User: The target is the CRISPR type III-B/RAMP module-associated protein Cmr5 from a Candidatus Bathyarchaeota archaeon, possibly one domain of it.

Target sequence: MEALNYPKILVEKFYRLAFNRNFAEAERLLGRIKNRLPKGDWGKGFLAALEGVLAACRTRDDKYVFVNKLPNDKKQLLKAAKDFRLRKESQVSSDFDKGFFTAWEYLAKIMAEGKVKRPS

Starting nanobody: QVQLVESGGGLAKPGGSLRLSCVATGTISGIFSMGWYRQAPGKDRELVAEIILAGIPKYADSVKGRFTISRDDAKNAVYLQMSDLKSEDTAVYYCNINSFGSYRRYFGSDDYWGQGTRVTVSS

Here is the predicted structure of the unmutated complex.
């Protein structure tokens, strides 16, 4: 199974903009990211994860703010990233799921590296 | 249609123990959290404990060190081992499962709740 390419630098910036509540700029950047994603279900899944994070940041609805369920410490964030990796590499994962969980895995990794801070 | 079935509630004395169980009666794909909430009379429902993803635990401060959450993937079950029970633990305990949900991708998750099991701690 091969990992598909995605524009990591733009995605990191997107997460940072969304968490800093710069929603207009985050949406503009999301359009650029969409154009650089693979066509098909993998790209749709990856995009759905990003759209979900942006929506969660906007609403502050605890029911839909599952990004707030990620841990704060590096060790636990790396465990979260591994869980997302296992889900995307599951024998039964669709291409949509693979893209979806790749976006979540990347978020957990850059949070663990201190590049993005989860909103409180 | 998926149902969550709680069991294990009842009457306990202070310092006693109870083990709550919750079993899903169907398939829920994309689970990212399983947990327990409680609601005492006249109060808001509050988080007690949850497992995030496959095994990252989170506990309310009031139960840390006394309660332990665990899961059994083969049985689609989540458990709450309650030890050193106190009168303030008296409440209806609800099982909750959240999934990324194939039906609601734009809004993040599907949300499943059990009907609740009563825990009473009194001398």
């Amino acid at each position: 199974m091969e990992a598909l390419n995605y524009p990591k630098i733009l995605v990191e910036k997107f997460y940072r903009l969304a968490f800093n509540r710069n929603f207009a700029e985050a949406e503009r950047l999301l359009g650029r990211i969409k154009n650089r994603l693979p066509k098909g279900d993998w790209g749709k899944g990856f995009l759905a994860a990003l759209e979900g994070v942006l929506a969660a940041c906007r609403t502050r609805d605890d029911k839909y703010v599952f990004v707030n369920k990620l841990p704060n410490d590096k060790k636990q964030l790396l465990k979260a990233a591994k869980d997302f990796r296992l889900r995307k590499e599951s024998q039964v994962s669709s291409d949509f799921d693979k893209g979806f969980f790749t976006a979540w895995e990347y978020l957990a990794k850059i949070m663990a590296e201190g590049k993005v801070k989860r909103p409180s | 249609q998926v149902q969550l079935v709680e069991s294990g509630g009842g009457l306990a004395k202070p310092g006693g123990s109870l083990r709550l169980s919750c079993v899903a009666t169907g398939t829920i794909s994309g689970i990212f959290s399983m947990g327990w909430y409680r609601q005492a009379p006249g109060k808001d429902r509050e988080l007690v404990a949850e497992i995030i993803l496959a095994g990252i635990p989170k506990y309310a401060d009031s139960v840390k060190g006394r309660f332990t959450i665990s899961r059994d993937d083969a049985k689609n079950a989540v458990y709450l081992q309650m030890s050193d029970l106190k009168s303030e633990d008296t409440a209806v305990y609800y099982c909750n499962i959240n999934s990324f949900g194939s039906y609601r991708r734009y809004f993040g998750s599907d949300d499943y709740w059990g009907q609740g099991t009563r825990v009473t701690v009194s001398s």

Advisor: All structures and binding effects discussed here are computed predictions, not measurements.

User: With each chain numbered sequentially, binder Ile31 in CDR1 makes a backbone hydrogen bond to target Arg87. Determine whether binding rises after I31L.

Advisor: No, predicted binding falls steeply, and the starting design remains the incumbent. The candidate has no reliable docked position. Leucine offers the same backbone, so the hydrogen bond does not explain this; isoleucine's branching may help shape the loop.

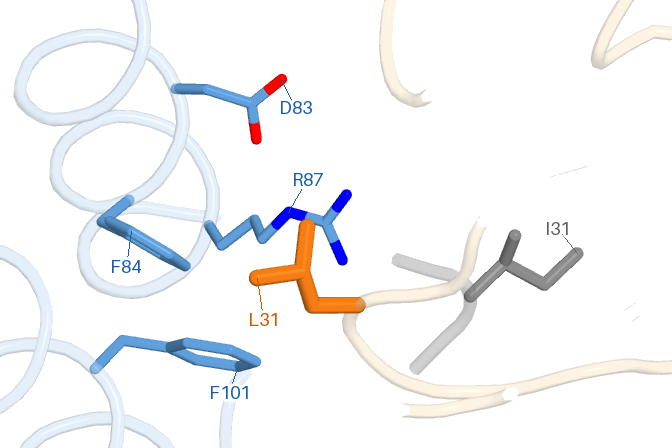
I31L is overlaid on the earlier pose near target Arg87 and Phe101, with the old side chain gray, the new one orange and target residues blue. These views use one predicted model apiece and draw its polar contacts as dashes; the text goes by what most predictions agree on, which may be fewer bonds.

User: Binder Gly30 grazes target Arg87, Ile52 in CDR2 rests on target Lys69, and Phe100 in CDR3 nestles among target Phe66, Phe84, Phe100 and Phe101. Binder Arg104 has no steady partner. State how G30P, I52R, F100Y and R104K together alter the interaction.

Advisor: The predicted interaction is greatly diminished, with no dependable complex. Arginine beside target Lys69 could cause repulsion, but this candidate isolates no single cause.

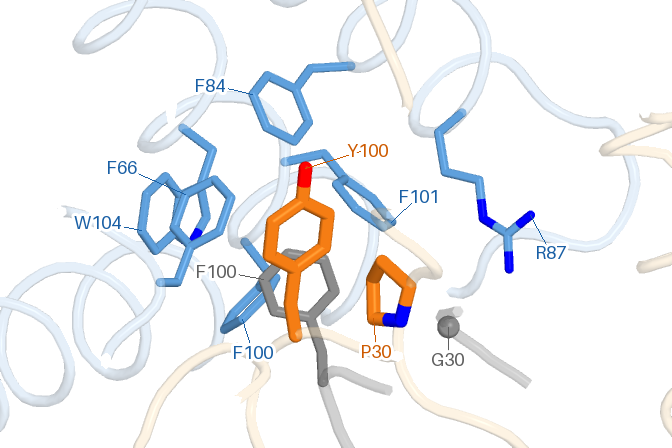
F100Y and G30P are shown with target Phe66, Phe84, Arg87 and Phe101.

User: Binder Ser33 and Gly108 lightly touch target Lys69 and Phe66, respectively, while binder Ile31 bonds to target Arg87 and binder Phe100 meets the aromatic cluster. Sort the combination I31T, S33A, F100Y and G108F: stronger binder, weaker binder, or no change.

Advisor: A much weaker binder, by prediction. Its placement is uncertain. Replacing glycine with a bulky ring might crowd CDR3, though any of the substitutions could contribute.

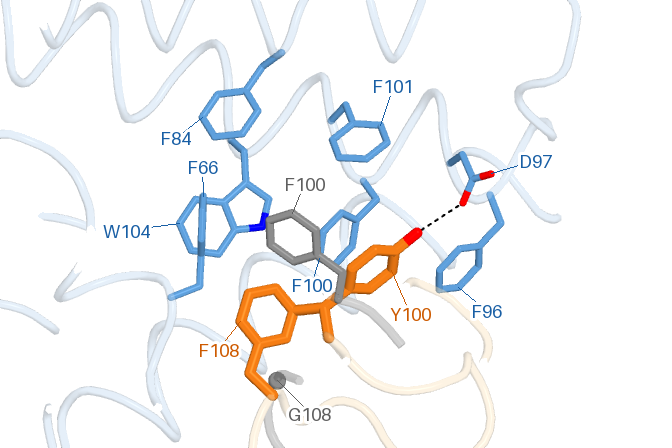
F100Y and G108F appear with target Phe66, Phe96, Phe100 and Phe101.

User: Binder Phe32 in CDR1 lies against target Phe66 and Lys69. Does F32I impair binding?

Advisor: Yes, modelled binding is severely impaired, and no trustworthy arrangement emerges. Isoleucine is still hydrophobic, so shape is the likelier problem, perhaps its branch so close to the backbone.

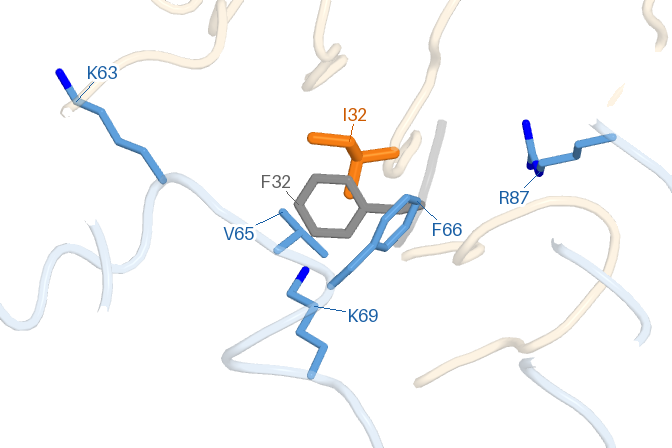
F32I is shown beside target Val65, Phe66 and Lys69.

User: Binder Gly30 in CDR1 only brushes target Arg87. Does G30N make this a better binder?

Advisor: Yes, it is predicted to, and this candidate becomes the incumbent. Binder Asn30 rests against target Phe101, and binder Gly55 gains a backbone hydrogen bond to target Lys79. The added side chain probably fills space that glycine leaves empty.

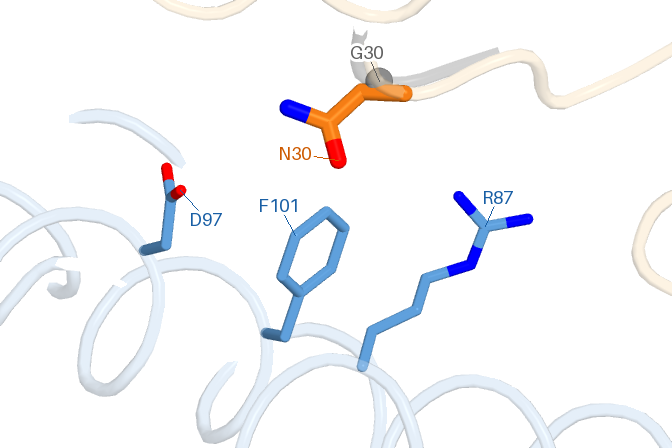
G30N appears with target Arg87, Asp97 and Phe101.

User: Binder Phe107 in CDR3 contacts target Ala55. Good or bad for binding: F107Y?

Advisor: Neither good nor bad in the prediction, so the incumbent stays. Tyr107 lies against target Gly52 and Trp104 instead, apparently trading one patch for another of similar worth.

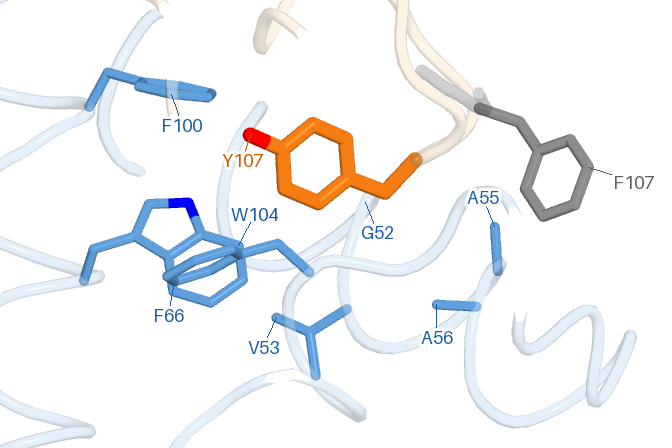
F107Y is shown with target Gly52, Ala55 and Trp104.

User: Binder Phe32 touches target Phe66 and Lys69, and Leu53 in CDR2 sits against target Phe66, Ala80, Asp83 and Phe84. Binder Tyr103 in CDR3 contacts target Val65 and Gly52, hydrogen bonding to the latter's backbone. Determine whether binding rises after F32Y, L53K and Y103R.

Advisor: No, it is expected to fall sharply. The nanobody finds no convincing position, plausibly because the new charges land on largely nonpolar surfaces.

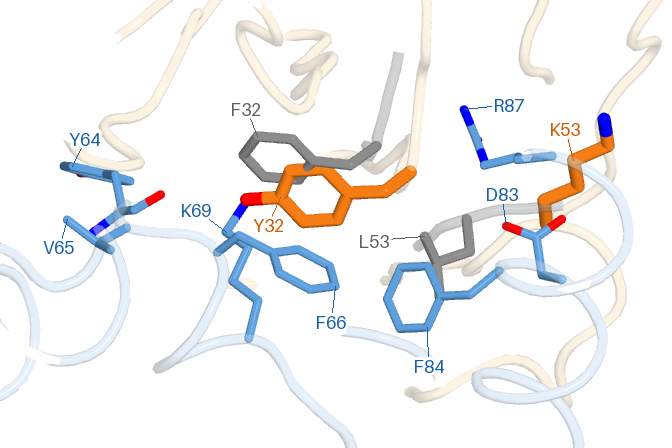
F32Y and L53K appear near target Phe66, Lys69, Asp83 and Phe84.

User: Binder Phe32 and Ile52 both meet target Lys69, and Phe32 also meets target Phe66. Binder Phe100 contacts the aromatic cluster, now including target Trp104. State how F32V, I52W and F100Q alter the interaction.

Advisor: The computed interaction is much diminished, and new contacts cannot be assigned. Shrinking two side chains while enlarging another may spoil the fit around target Phe66.

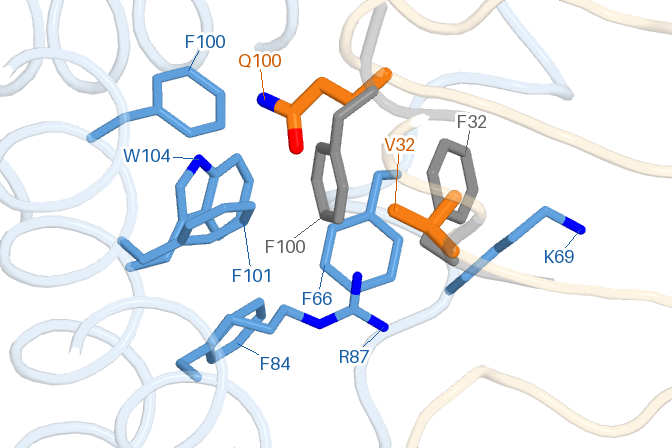
F100Q and F32V are overlaid on the earlier pose with target Phe66, Phe101 and Trp104.

User: Binder Pro57 in CDR2 skims target Gln76. Binder Ile31 bonds to target Arg87, Leu53 covers the patch around target Phe84, and Tyr103 bonds to target Gly52. Is I31Q with L53A, P57N and Y103F stronger, weaker or unchanged?

Advisor: Far weaker, as modelled, without a settled complex. Alanine offers less packing surface and phenylalanine lacks tyrosine's hydrogen-bonding hydroxyl, either of which might matter.

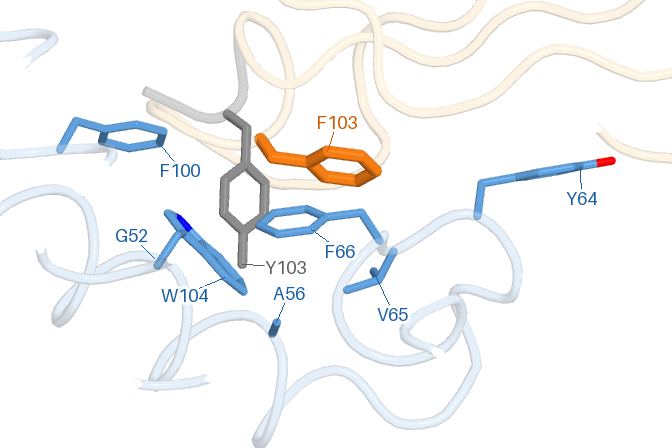
Y103F is shown with target Gly52, Val65 and Phe66.

User: Binder Leu53 contacts target Phe66, Ala80, Asp83 and Phe84, and Ala54 makes a backbone hydrogen bond to target Asp83. Binder Tyr103 meets target Gly52 and Val65, while Tyr106 has no stable contact. Do L53V, A54R, Y103V and Y106Q impair binding?

Advisor: Yes, predicted binding is impaired. Arg54 forms a salt bridge with target Asp83 and touches target Leu86, but Val53 no longer reaches target Phe84. Val103 shifts to target Phe96 and Phe100, Gln106 grazes target Gly52, and binder Ile56 loses target Ala80. The lost packing and tyrosine hydrogen bond seem to outweigh the new charge pair.

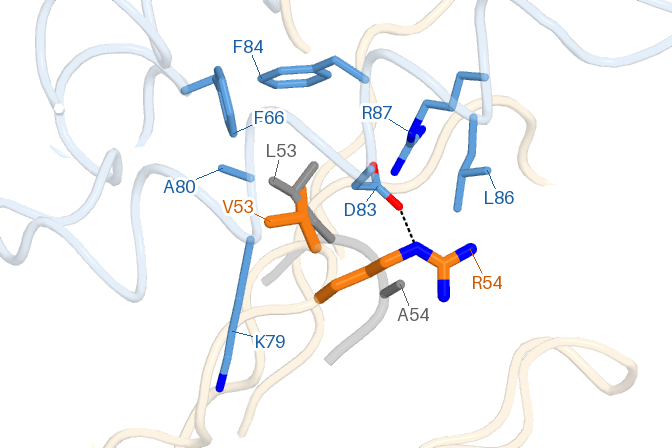
L53V and A54R appear with target Ala80, Asp83, Phe84 and Leu86.

User: Binder Ile52 leans on target Lys69. Does I52R alone make a better binder?

Advisor: No, a far worse one in the prediction, with no reliable placement. Isoleucine can lie along lysine's hydrocarbon stem, whereas arginine probably brings like charges together.

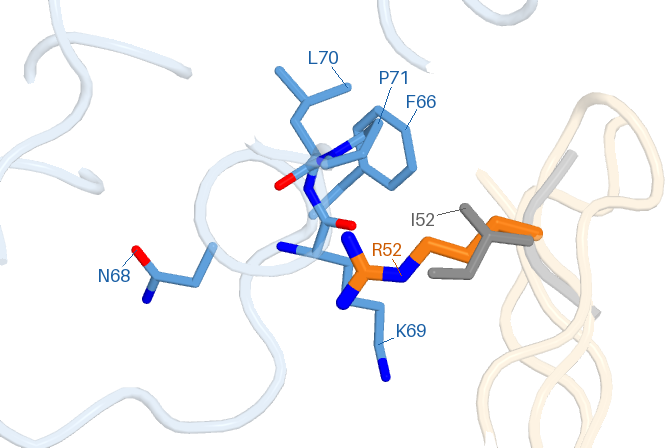
I52R is overlaid on the earlier pose beside target Phe66, Lys69 and Pro71.

User: Binder Tyr106 in CDR3 has no lasting contact with the target. Good or bad for binding: Y106F?

Advisor: Neither, as computed, and the incumbent is kept. Phe106 only brushes target Gly52, which suggests that the hydroxyl matters little at this edge.

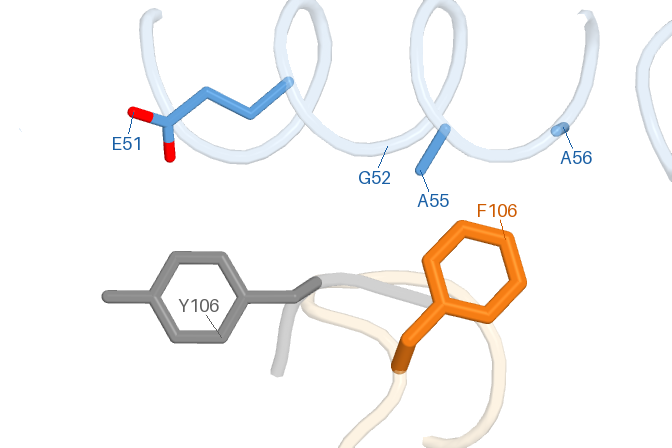
Y106F is shown near target Glu51, Gly52 and Ala55.

User: Binder Ile31 and Gly55 make backbone hydrogen bonds to target Arg87 and Lys79, respectively. Binder Phe32 meets target Phe66 and Lys69, and Arg104 now rests on target Phe96 and Phe100. Determine whether binding rises after I31S, F32S, G55P and R104V.

Advisor: No, predicted binding drops heavily, leaving no clear docking. The serines remove hydrophobic bulk and proline may distort the CDR2 turn, but their effects cannot be separated.

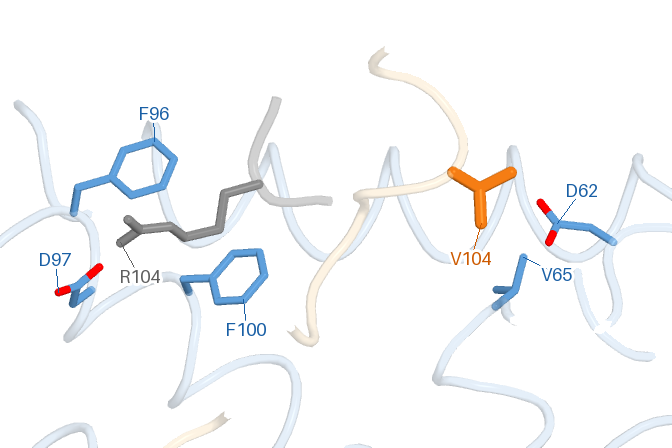
R104V is overlaid on the earlier pose with target Phe96, Asp97 and Phe100.

User: Binder Ile31 holds target Arg87 through its backbone. State how the I31Y substitution alters the interaction.

Advisor: The modelled interaction is diminished. Tyr31 keeps that bond, but binder Gly55 loses its bond to target Lys79 and binder Ile56 leaves target Ala80. The larger ring may shift the nanobody enough to loosen CDR2.

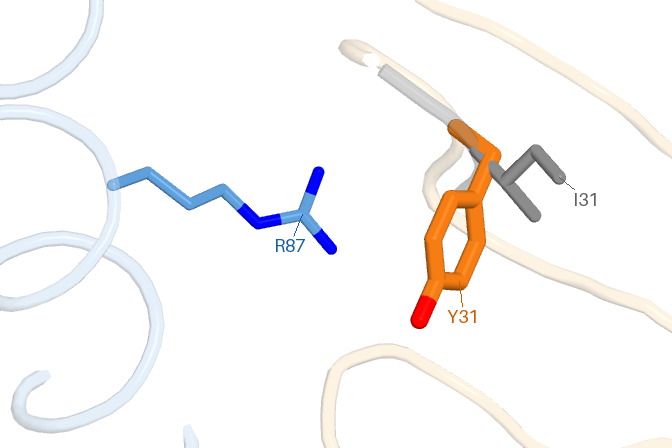
I31Y appears beside target Arg87.

User: Binder Glu50 in CDR2 forms a salt bridge with target Lys69. Binder Leu53 occupies the patch by target Phe84, Tyr103 meets target Gly52 and Val65, and Phe107 touches target Ala55. Sort E50Q with L53M, Y103L and F107K: stronger, weaker or no change.

Advisor: Much weaker, according to the prediction, with no credible complex. Neutralizing the glutamate removes a charge pair, although losing the CDR3 rings could be just as costly.

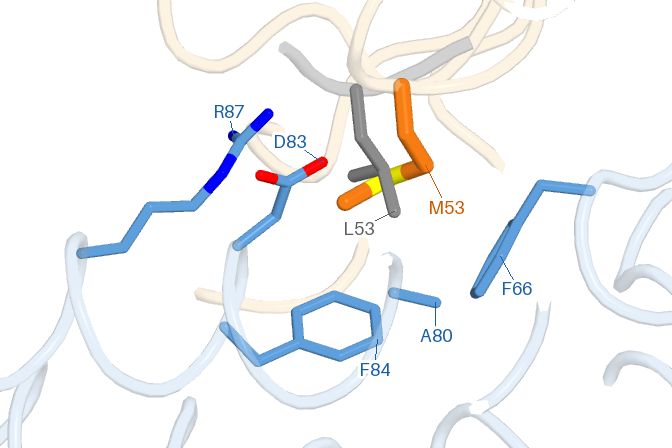
L53M is shown with target Phe66, Ala80, Asp83 and Phe84.

User: Binder Leu53 fits against target Phe66, Ala80, Asp83 and Phe84. Does L53K alone impair binding?

Advisor: Yes, expected binding is badly impaired, and the candidate cannot be placed with confidence. Despite nearby target Asp83, this patch is mostly hydrophobic, so burying a charge probably costs more than pairing could repay.

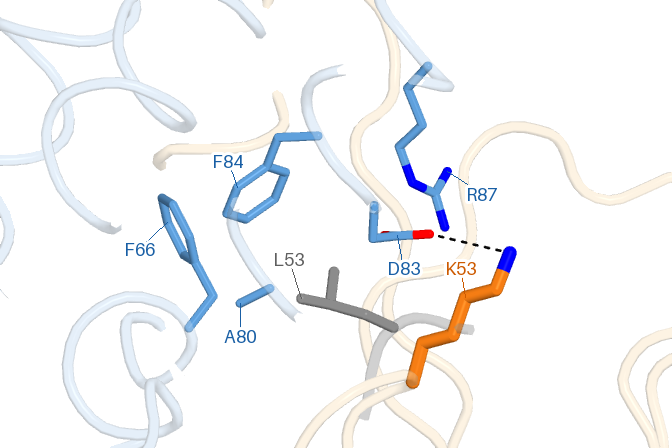
L53K appears with target Phe66, Ala80, Asp83 and Phe84.

User: Binder Phe32 contacts target Phe66 and Lys69, and Pro57 grazes target Gln76. Binder Phe100 sits among target Phe66, Phe84, Phe100, Phe101 and Trp104. Do F32L, P57L and F100K make a better binder?

Advisor: Yes, they are predicted to, and all three join Asn30 in the incumbent. Leu32 meets target Phe66, Phe101 and Trp104, while Leu57 still only skims target Gln76. Lys100 lies along target Phe100 and Phe101 and forms a salt bridge with target Asp97. Binder Ser33 and Ile52 gain contact with target Phe66, binder Asn96 hydrogen bonds to target Lys69, and binder Arg104 loses target Phe96.

Leucine seems to take over part of the aromatic cluster as lysine reaches the acid beside it, though no substitution can be credited alone.

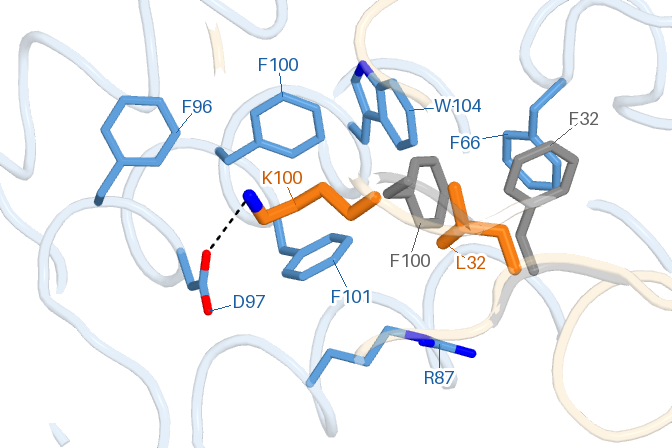
F100K and F32L are shown with target Phe66, Asp97, Phe101 and Trp104.

User: In this incumbent, binder Ile28 in CDR1 and Gly55 lack steady contacts. Binder Tyr106 brushes target Glu51, Gly52 and Ala55, and Phe107 rests on target Ala55, Thr59 and Val65. Good or bad for binding: I28V, G55D, Y106F and F107Y?

Advisor: Good, by prediction, and this candidate becomes the incumbent. Asp55 forms a salt bridge with target Lys79, and Tyr107 adds target Ala56 to its position's contacts. Val28 and Phe106 gain no partners. The charge pair is a plausible cause, since Y106F and F107Y each look neutral on an earlier incumbent, but G55D is not isolated.

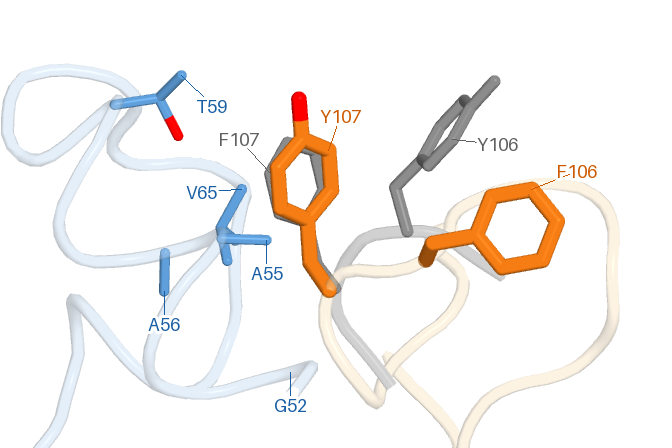
F107Y and Y106F appear with target Ala55, Ala56, Thr59 and Val65.

User: Which design is best overall?

Advisor: The incumbent carrying I28V, G30N, F32L, G55D, P57L, F100K, Y106F and F107Y. It is predicted to bind far better than the start, and its interface is modelled with confidence.

Final sequence: QVQLVESGGGLAKPGGSLRLSCVATGTVSNILSMGWYRQAPGKDRELVAEIILADILKYADSVKGRFTISRDDAKNAVYLQMSDLKSEDTAVYYCNINSKGSYRRFYGSDDYWGQGTRVTVSS

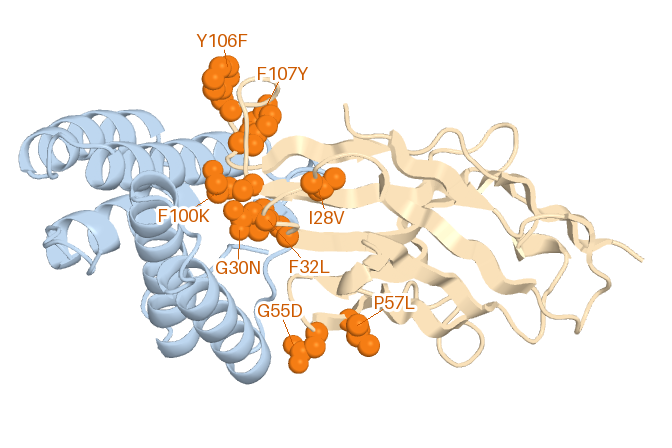
The whole final complex shows the target in pale blue and the binder in pale orange, with side chains that differ from the start as orange spheres.

User: What does this target want from a binder?

Advisor: The predictions favor a closely fitted hydrophobic center with polar partners around it. Binder Leu32, Ile52 and Leu53 gather on target Phe66, with Leu32 extending to target Phe101 and Trp104, and Leu53 to target Phe84. Binder Tyr107 covers the surface around target Ala55 and Val65, while framework Tyr37 and Trp113 meet target Tyr64.

Around that center, they favor complementary charges: binder Glu50 with target Lys69, binder Asp55 with target Lys79, and binder Lys100 with target Asp97, the last two supported only within combinations. Binder Asn30 supplies a small polar side chain that touches target Phe101 and, in the final design, hydrogen bonds to target Asp97.

They disfavor positive charge at binder positions 52 and 53, leucine or tyrosine in place of Ile31, and isoleucine at position 32. At those CDR1 positions, the shape of the side chain appears to matter as much as its hydrophobicity.